Mutating an antibody Fv against a DUF960 domain-containing protein

The target is a DUF960 domain-containing protein from Propionispira arboris.

Target sequence: MFTNKRYITCGISSAIPEELQLALWSMIDNFRASTDIEVDYLQIFSLSNQKGKQKIIHRQEEPVYYNEIVVAFIWNPVENAKIFVVDDGEHSTMMLAEEY

Starting heavy and light chains, each numbered sequentially: VH: DVQLQESGPSLVKPSQTLSLTCSVTGDSKHIKYVSWIRKFPGNRLEYMGYVSRKSKTQYNPSLKSRISITRDTSKNQYYLDLNSVTTEDTATYYCANLSQAYWGQGTLVTVSA VL: DIVLTQSPATLSVTPGNSVSLSCRASQSVKQVLHWYQQKSHESPRLLIKFADDLHSGIPSRFSGSGSGTDFTLSINSVETEDFGMYFCQQVDGNLYTFGGGTKLEIK

Predicted complex (target, then binder):
Amino acid sequence: MFTNKRYITCGISSAIPEELQLALWSMIDNFRASTDIEVDYLQIFSLSNQKGKQKIIHRQEEPVYYNEIVVAFIWNPVENAKIFVVDDGEHSTMMLAEEY
Amino acid sequence: DVQLQESGPSLVKPSQTLSLTCSVTGDSKHIKYVSWIRKFPGNRLEYMGYVSRKSKTQYNPSLKSRISITRDTSKNQYYLDLNSVTTEDTATYYCANLSQAYWGQGTLVTVSA
Amino acid sequence: DIVLTQSPATLSVTPGNSVSLSCRASQSVKQVLHWYQQKSHESPRLLIKFADDLHSGIPSRFSGSGSGTDFTLSINSVETEDFGMYFCQQVDGNLYTFGGGTKLEIK
């Protein structure tokens, strides 16, 4: 899962800064590398502003996986965004939840 | 759509093994796990365990000595065996896929002499 | 051994009023807390995932909040079809636990 070519949608390109995109991909890579939990095709991210810092919640529905981090170096945190990263068997695509 | 259906005996005697079948029909390609959950009289729910399509299992520790959850890939069926039952095992038993939020209708099993 | 304590055990409400149901965990479950509804003679129905994520097809009058040990399910303007049992559920290392439930009934 998530070892194939990686793409982003126009929605991601316009709404999500590149450094944040890289952080989301890195969180998937860390999940793949650091756990015996099976990685599913759908990875879910929630972005919010926590006291001027970027909060990122990474989730998988089943088997359940949950991780959250707060990133201090993001100047303008993205608020109230939900992002899906989907592996369709040929490609991995990052998209806004409303684009899914 | 996916449908899950429990089947098996409605009455089991104490000390025997409770055996149930979950049949999965419809577009089941996204069903990677089947879980068993039971509801006791008094409306308490207990998660029992799951089996994956790769036959990986996880069981509730309180049941681990008595429970076995298995599958038959050719029939798309999943099985629950609970050994050495007592009257405290009387419950409605459900099979479910929790990630897709599909549940069977449930089957009441009474353990009585 | 995580215990989920739901309160109150029974909650009586007149349709049209709003209610809040409580679930308290014996130790932090972060946001890994789900809410289910079960009506008489029906299977459980998933309402909320991960404390505050409304499941597809669930009416927007349902909402969830909380993190760590204290969680709330809110129903704004209760409708007659909302009466029944409500359960919280957590997952810790593939161990699933349900709360004891709250019965929502007509006042």

All structures and binding effects described here are predicted by computation, not measured in a laboratory.

The first variant is heavy Leu98Gln, in CDR-H3. The leucine has no assignable contacts, because the starting design cannot be placed reliably on the target. The predicted affinity conferred by Leu98Gln exceeds that of the starting design. The antibody now settles into place with Gln98 against target Glu62, an acidic loop residue that plausibly suits a polar amide better than a hydrocarbon. This variant becomes the current lead.

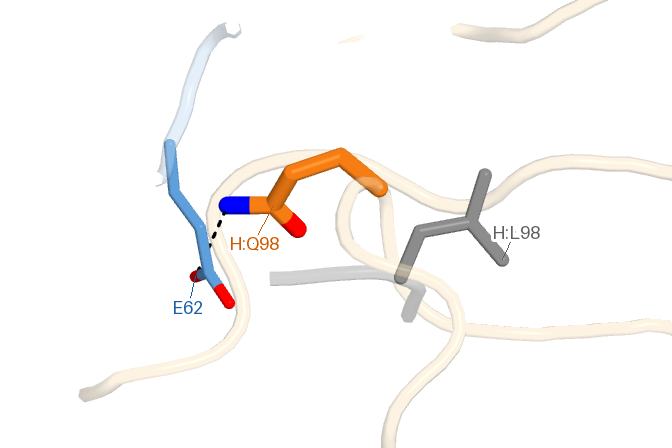
Heavy Leu98Gln near target Glu62, with the old binder laid onto the new pose, the old side chain gray, the new one orange and target residues blue. Dashes in these pictures mark polar contacts in a single prediction; the discussion ignores those that don't recur across predictions.

Light Phe50Tyr alters a CDR-L2 ring that rests against target Arg59, Glu61, Val64 and Tyr66. Relative to the current lead, it makes the predicted interaction much weaker. No dependable binding arrangement emerges, perhaps because this closely surrounded site has no room for an added hydroxyl. Phe50 stays.

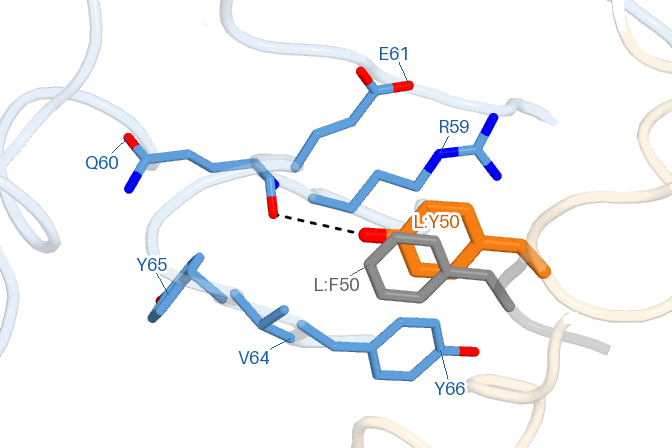
Light Phe50Tyr with target Arg59, Gln60, Glu61, Val64, Tyr65 and Tyr66.

Light Gln31Lys, in CDR-L1, replaces a residue that lies against target Tyr66 and hydrogen-bonds to it. After this mutation, the binder is expected to show about the same affinity as the current lead. Lysine keeps the contact without the hydrogen bond, while heavy His30 picks up target Tyr41. A long, flexible side chain with a polar tip seems sufficient here, but the mutation is not adopted.

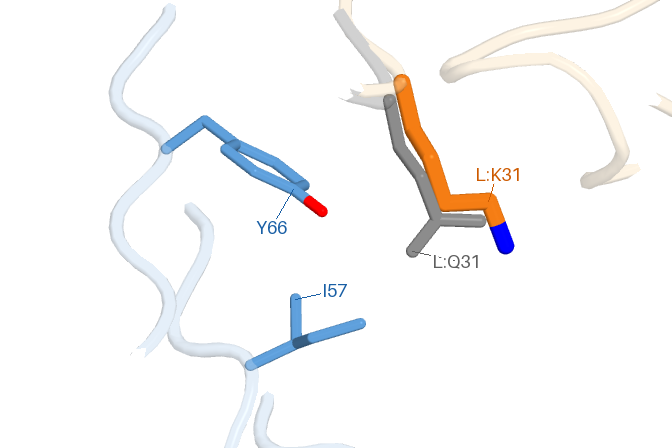
Light Gln31Lys with target Ile57 and Tyr66.

The next variant pairs heavy Lys54Thr with light Lys30Arg. Heavy Lys54, in CDR-H2, forms a salt bridge with target Glu38, and light Lys30 leans on target Tyr66. Predicted affinity increases relative to the current lead. Arg30 keeps the Tyr66 contact and adds a hydrogen bond to its backbone. Thr54 makes no lasting contact, but heavy Arg53 takes over the bridge to Glu38, while heavy Lys56 loses a hydrogen bond to the backbone of target Asp36. Gaining a bond at Tyr66 while keeping Glu38 paired may explain the result, though neither mutation can be credited alone. Both are carried forward.

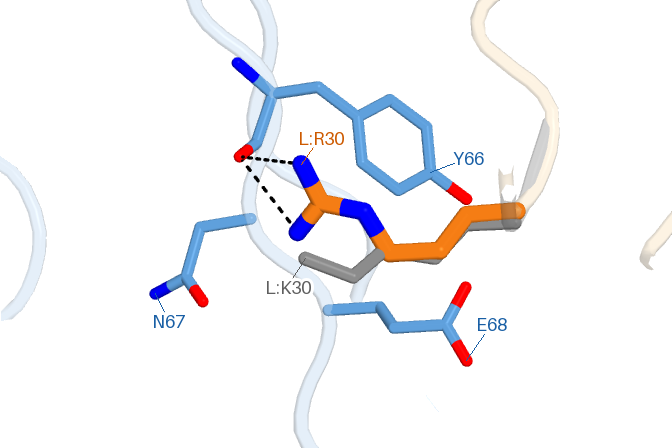
Light Lys30Arg with target Tyr66, Asn67 and Glu68.

Heavy Ser99Asn changes a CDR-H3 residue that touches and hydrogen-bonds to target Glu62. Per the model, it impairs recognition of the target. Asn99 turns to target Glu61 and bonds to its backbone, and heavy Gln98 loses its backbone hydrogen bond to Glu62. Heavy Lys32 gains contacts with target Glu62 and Pro63, and light Gln31 bonds to target Tyr66, but these apparently do not make up for the looser hold of CDR-H3 on Glu62. Ser99 is retained.

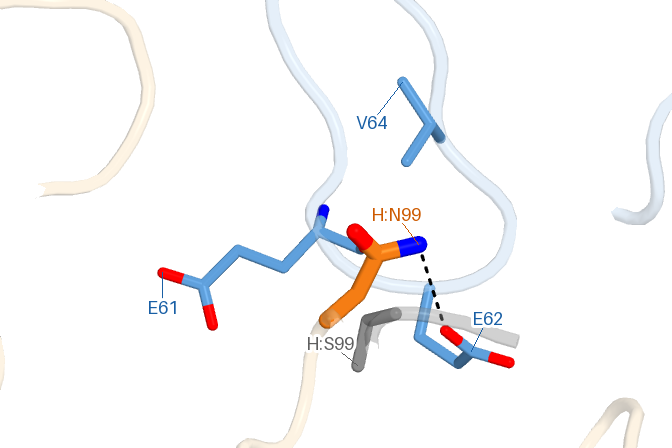
Heavy Ser99Asn with target Glu61, Glu62 and Val64.

Light Arg30Thr replaces the arginine that lies along target Tyr66 and bonds to its backbone. The computed affinity conferred by Arg30Thr trails that of the current lead by a wide margin. The complex can no longer be modelled with confidence. Lysine and arginine both reach Tyr66, so threonine may be too short, and the lost positive charge may also matter. Arg30 stays.

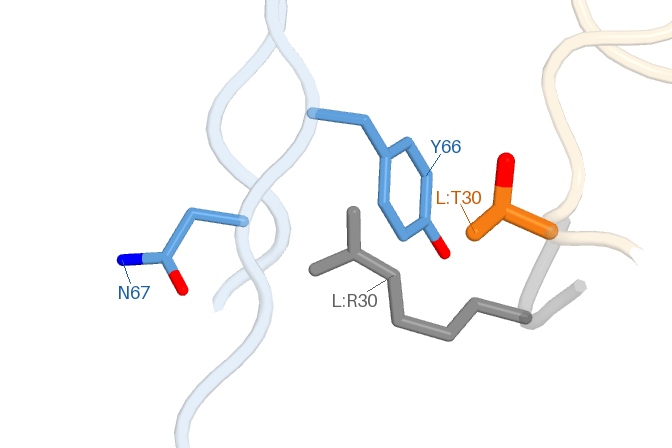
Light Arg30Thr with target Tyr66 and Asn67.

Heavy Asn97Asp concerns another CDR-H3 residue that contacts and hydrogen-bonds to target Glu62. Relative to the current lead, it makes the modelled interaction far weaker. The antibody finds no reliable position. Aspartate has nearly the shape of asparagine, but it trades a hydrogen-bond donor for a negative charge that likely repels Glu62. Asn97 is kept.

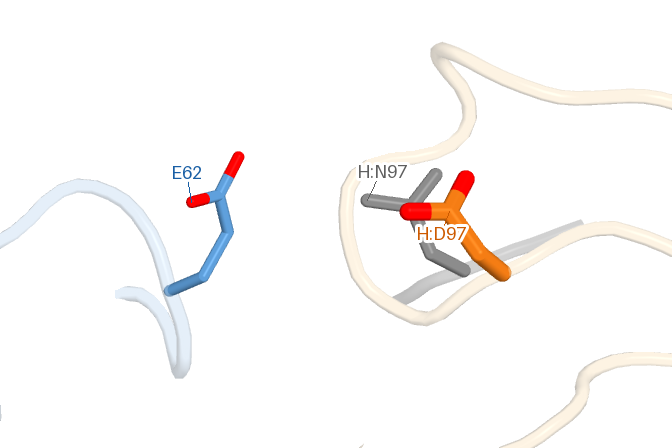
Heavy Asn97Asp with target Glu62.

Heavy Arg53Tyr substitutes the CDR-H2 residue that now forms the salt bridge with target Glu38. After this mutation, the binder is predicted to show a loss in affinity relative to the current lead. Tyrosine touches Glu38 and hydrogen-bonds to it, but offers no countercharge, and heavy Asn97 loses its hold on target Glu62. Either change could contribute, and the mutation is dropped.

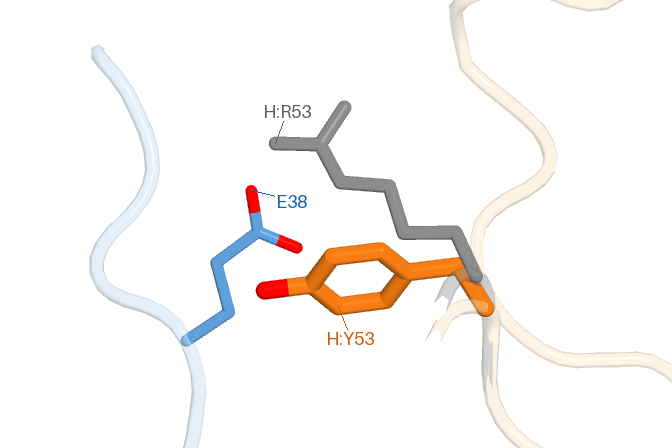
Heavy Arg53Tyr with target Glu38.

Light Gln31Leu revisits the glutamine resting on target Tyr66. Computed affinity decreases relative to the current lead. Leucine touches the same ring, so the contacts do not explain the difference. Since lysine is tolerated, the position may prefer a polar tip. Gln31 remains.

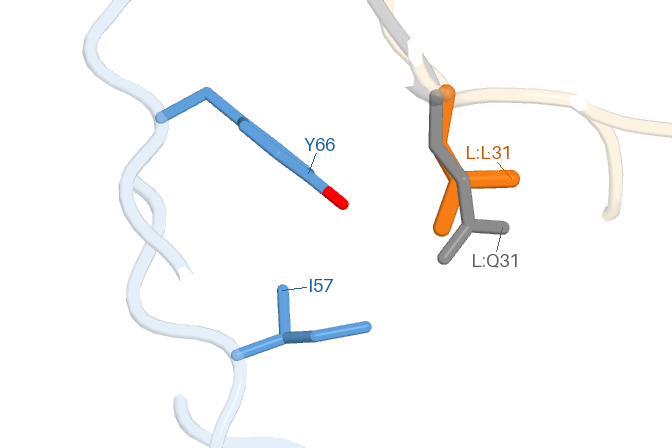
Light Gln31Leu with target Ile57 and Tyr66.

Another variant combines heavy Tyr33Glu with heavy Arg53Tyr. Tyr33, in CDR-H1, sits against target Pro63, and Arg53 pairs with target Glu38. Per the model, the combination leaves recognition of the target about intact. Glu33 still touches Pro63, Tyr53 touches Glu38, and light Phe50 gains target Gln60, while heavy Lys32 loses a salt bridge with target Asp40. Because Arg53Tyr alone fares worse, Tyr33Glu seems to compensate in this pairing, although the contacts do not make clear how. Neither is adopted.

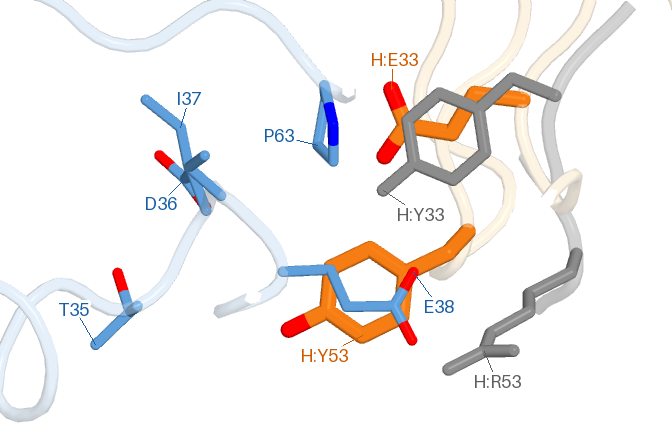
Heavy Tyr33Glu and Arg53Tyr with target Thr35, Asp36, Ile37, Glu38 and Pro63.

Light Asp53Tyr changes a CDR-L2 residue that forms salt bridges with target Arg59 and Lys82, while lying close to the like charge of target Glu61. The predicted affinity conferred by Asp53Tyr falls below that of the current lead. Tyrosine reaches target Ile44 and hydrogen-bonds to Glu61 and Lys82, but the salt bridges vanish. Light Phe50 also loses contact with Glu61, and heavy Ser99 sits less snugly against target Glu62. The charge pairs seem worth more than relief from the repulsion, and Asp53 stays.

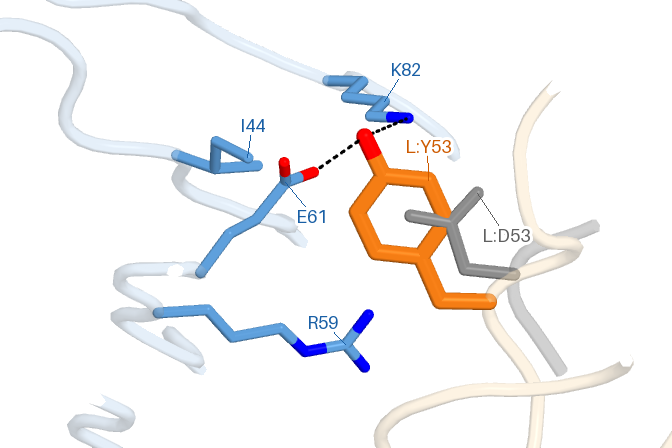
Light Asp53Tyr with target Ile44, Arg59, Glu61 and Lys82.

Light Val91Leu lengthens a CDR-L3 side chain that touches target Val64. Relative to the current lead, it makes the predicted interaction much stronger. Leucine meets the same valine, heavy Lys32 gains contacts with target Glu62 and Pro63, and heavy Ser99 eases away from Glu62 while remaining hydrogen-bonded to it. The extra carbon probably fills the hydrophobic space beside Val64 more completely and may reseat the neighboring loops. This variant becomes the current lead.

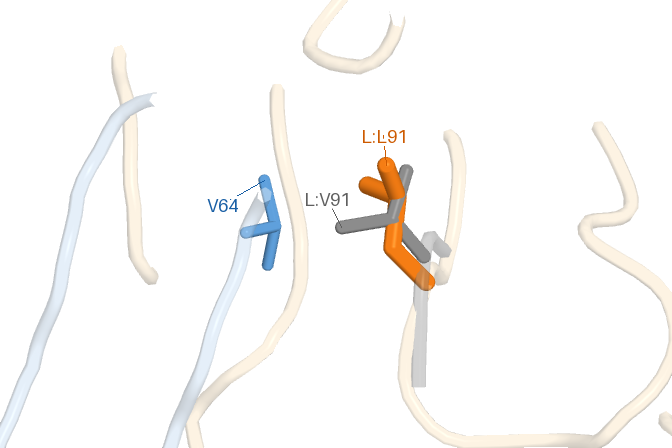
Light Val91Leu with target Val64.

Heavy Tyr33Asn replaces a ring that, in the current lead, touches target Pro63 and hydrogen-bonds to the backbone of target Asp36 and Glu38. After this mutation, the binder is expected to show rough parity in affinity with the current lead. Asn33 only grazes target Glu62 and Pro63, which suggests that the tyrosine's contacts contribute less than their appearance implies. With no advantage to the change, Tyr33 is kept.

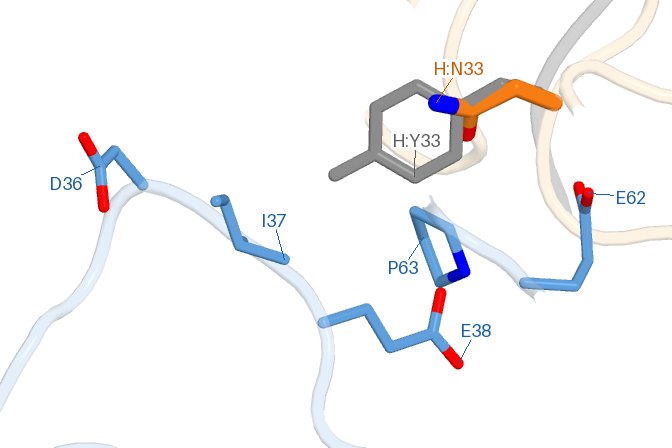
Heavy Tyr33Asn with target Asp36, Ile37, Glu38, Glu62 and Pro63.

Light Gln31Tyr puts a ring in place of the glutamine beside target Tyr66. Modelled affinity decreases relative to the current lead. Tyr31 touches target Ile57 as well as Tyr66, but heavy Lys32 loses its contacts with target Glu62 and Pro63. The bulk may shift the antibody, so that a local gain costs contact elsewhere. Gln31 stays.

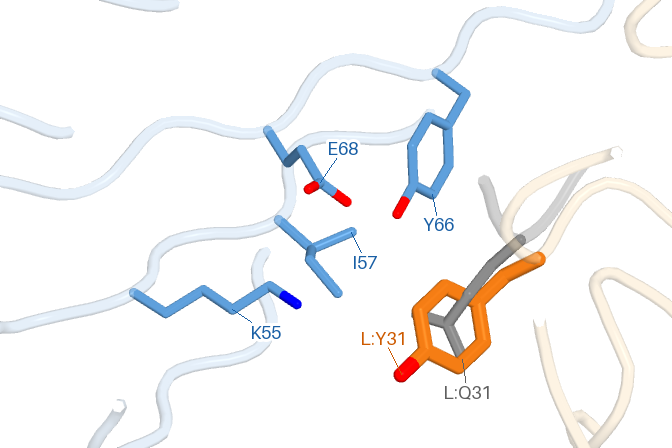
Light Gln31Tyr with target Lys55, Ile57, Tyr66 and Glu68.

Heavy Tyr33Gly comes together with heavy Ser99Arg. Tyr33 contacts target Pro63 and the backbone of target Asp36 and Glu38, while Ser99 bonds to target Glu62 through both side chain and backbone. Per the model, the pair impairs recognition of the target. Gly33 merely brushes Glu62, and Arg99 forms salt bridges with target Glu61 and Glu62. Heavy Lys56 bonds to the Asp36 backbone, and heavy Gln98 gains contact with Glu62 but loses its bond to the backbone of target Val64. Arginine's bulk or glycine's flexibility could be responsible, and both mutations are dropped.

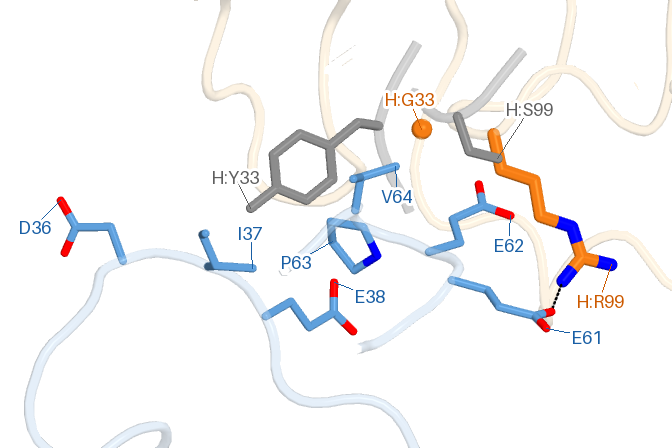
Heavy Ser99Arg and Tyr33Gly with target Asp36, Ile37, Glu38, Glu61, Glu62, Pro63 and Val64.

Heavy Ser99Thr is paired with light Phe50Lys. The serine bonds to target Glu62, and the phenylalanine nestles among target Arg59, Gln60, Glu61, Val64 and Tyr66. The predicted affinity conferred by the pair falls far short of that of the current lead. No trustworthy complex is obtained. Losing the ring and placing a positive charge near Arg59 is a plausible cause, but threonine's added methyl may also interfere. Neither is kept.

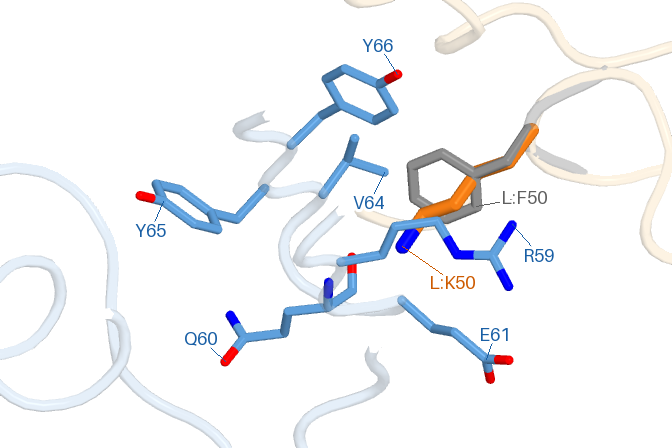
Light Phe50Lys, with the variant laid onto the earlier design's pose, alongside target Arg59, Gln60, Glu61, Val64, Tyr65 and Tyr66.

The best design overall carries heavy Leu98Gln and Lys54Thr with light Lys30Arg and Val91Leu. It has a confidently modelled interface and is predicted to bind far better than the starting design.

Final sequences: VH: DVQLQESGPSLVKPSQTLSLTCSVTGDSKHIKYVSWIRKFPGNRLEYMGYVSRTSKTQYNPSLKSRISITRDTSKNQYYLDLNSVTTEDTATYYCANQSQAYWGQGTLVTVSA VL: DIVLTQSPATLSVTPGNSVSLSCRASQSVRQVLHWYQQKSHESPRLLIKFADDLHSGIPSRFSGSGSGTDFTLSINSVETEDFGMYFCQQLDGNLYTFGGGTKLEIK

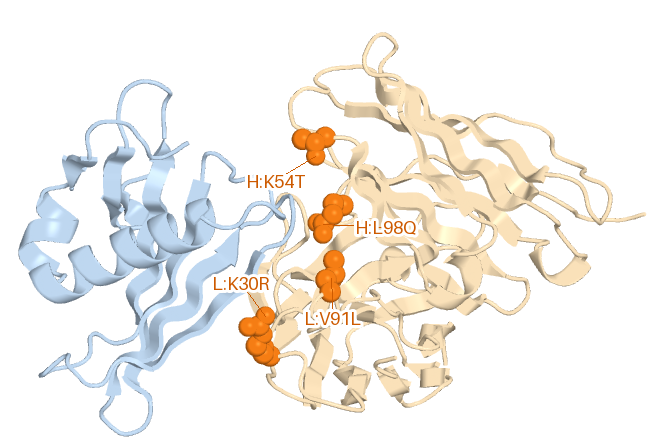
The whole final complex, with the target pale blue, the binder pale orange and side chains that differ from the start as orange spheres.

Against this target, the predictions favor a binder centered on the stretch from Arg59 to Tyr66. Target Glu62 is best met by neutral hydrogen-bonding residues, with asparagine at heavy 97, glutamine at heavy 98 and a small serine at heavy 99. The patch around target Val64 favors leucine at light 91 and phenylalanine at light 50. Target Tyr66 suits a long basic side chain at light 30, as with arginine, and a flexible, polar-tipped one at light 31.

Complementary charges surround this center. Heavy Lys32, Arg53 and Lys56 face the target's acidic loop of Asp36, Glu38 and Asp40, light Lys49 pairs with target Glu61, and light Asp53 pairs with target Lys82. Heavy 33 appears comparatively forgiving. The predictions argue against a negative charge at heavy 97, larger residues at heavy 99, even an added hydroxyl at light 50, a short side chain at light 30, leucine or tyrosine at light 31, and simply exchanging the salt bridges at heavy 53 or light 53 for tyrosine contacts.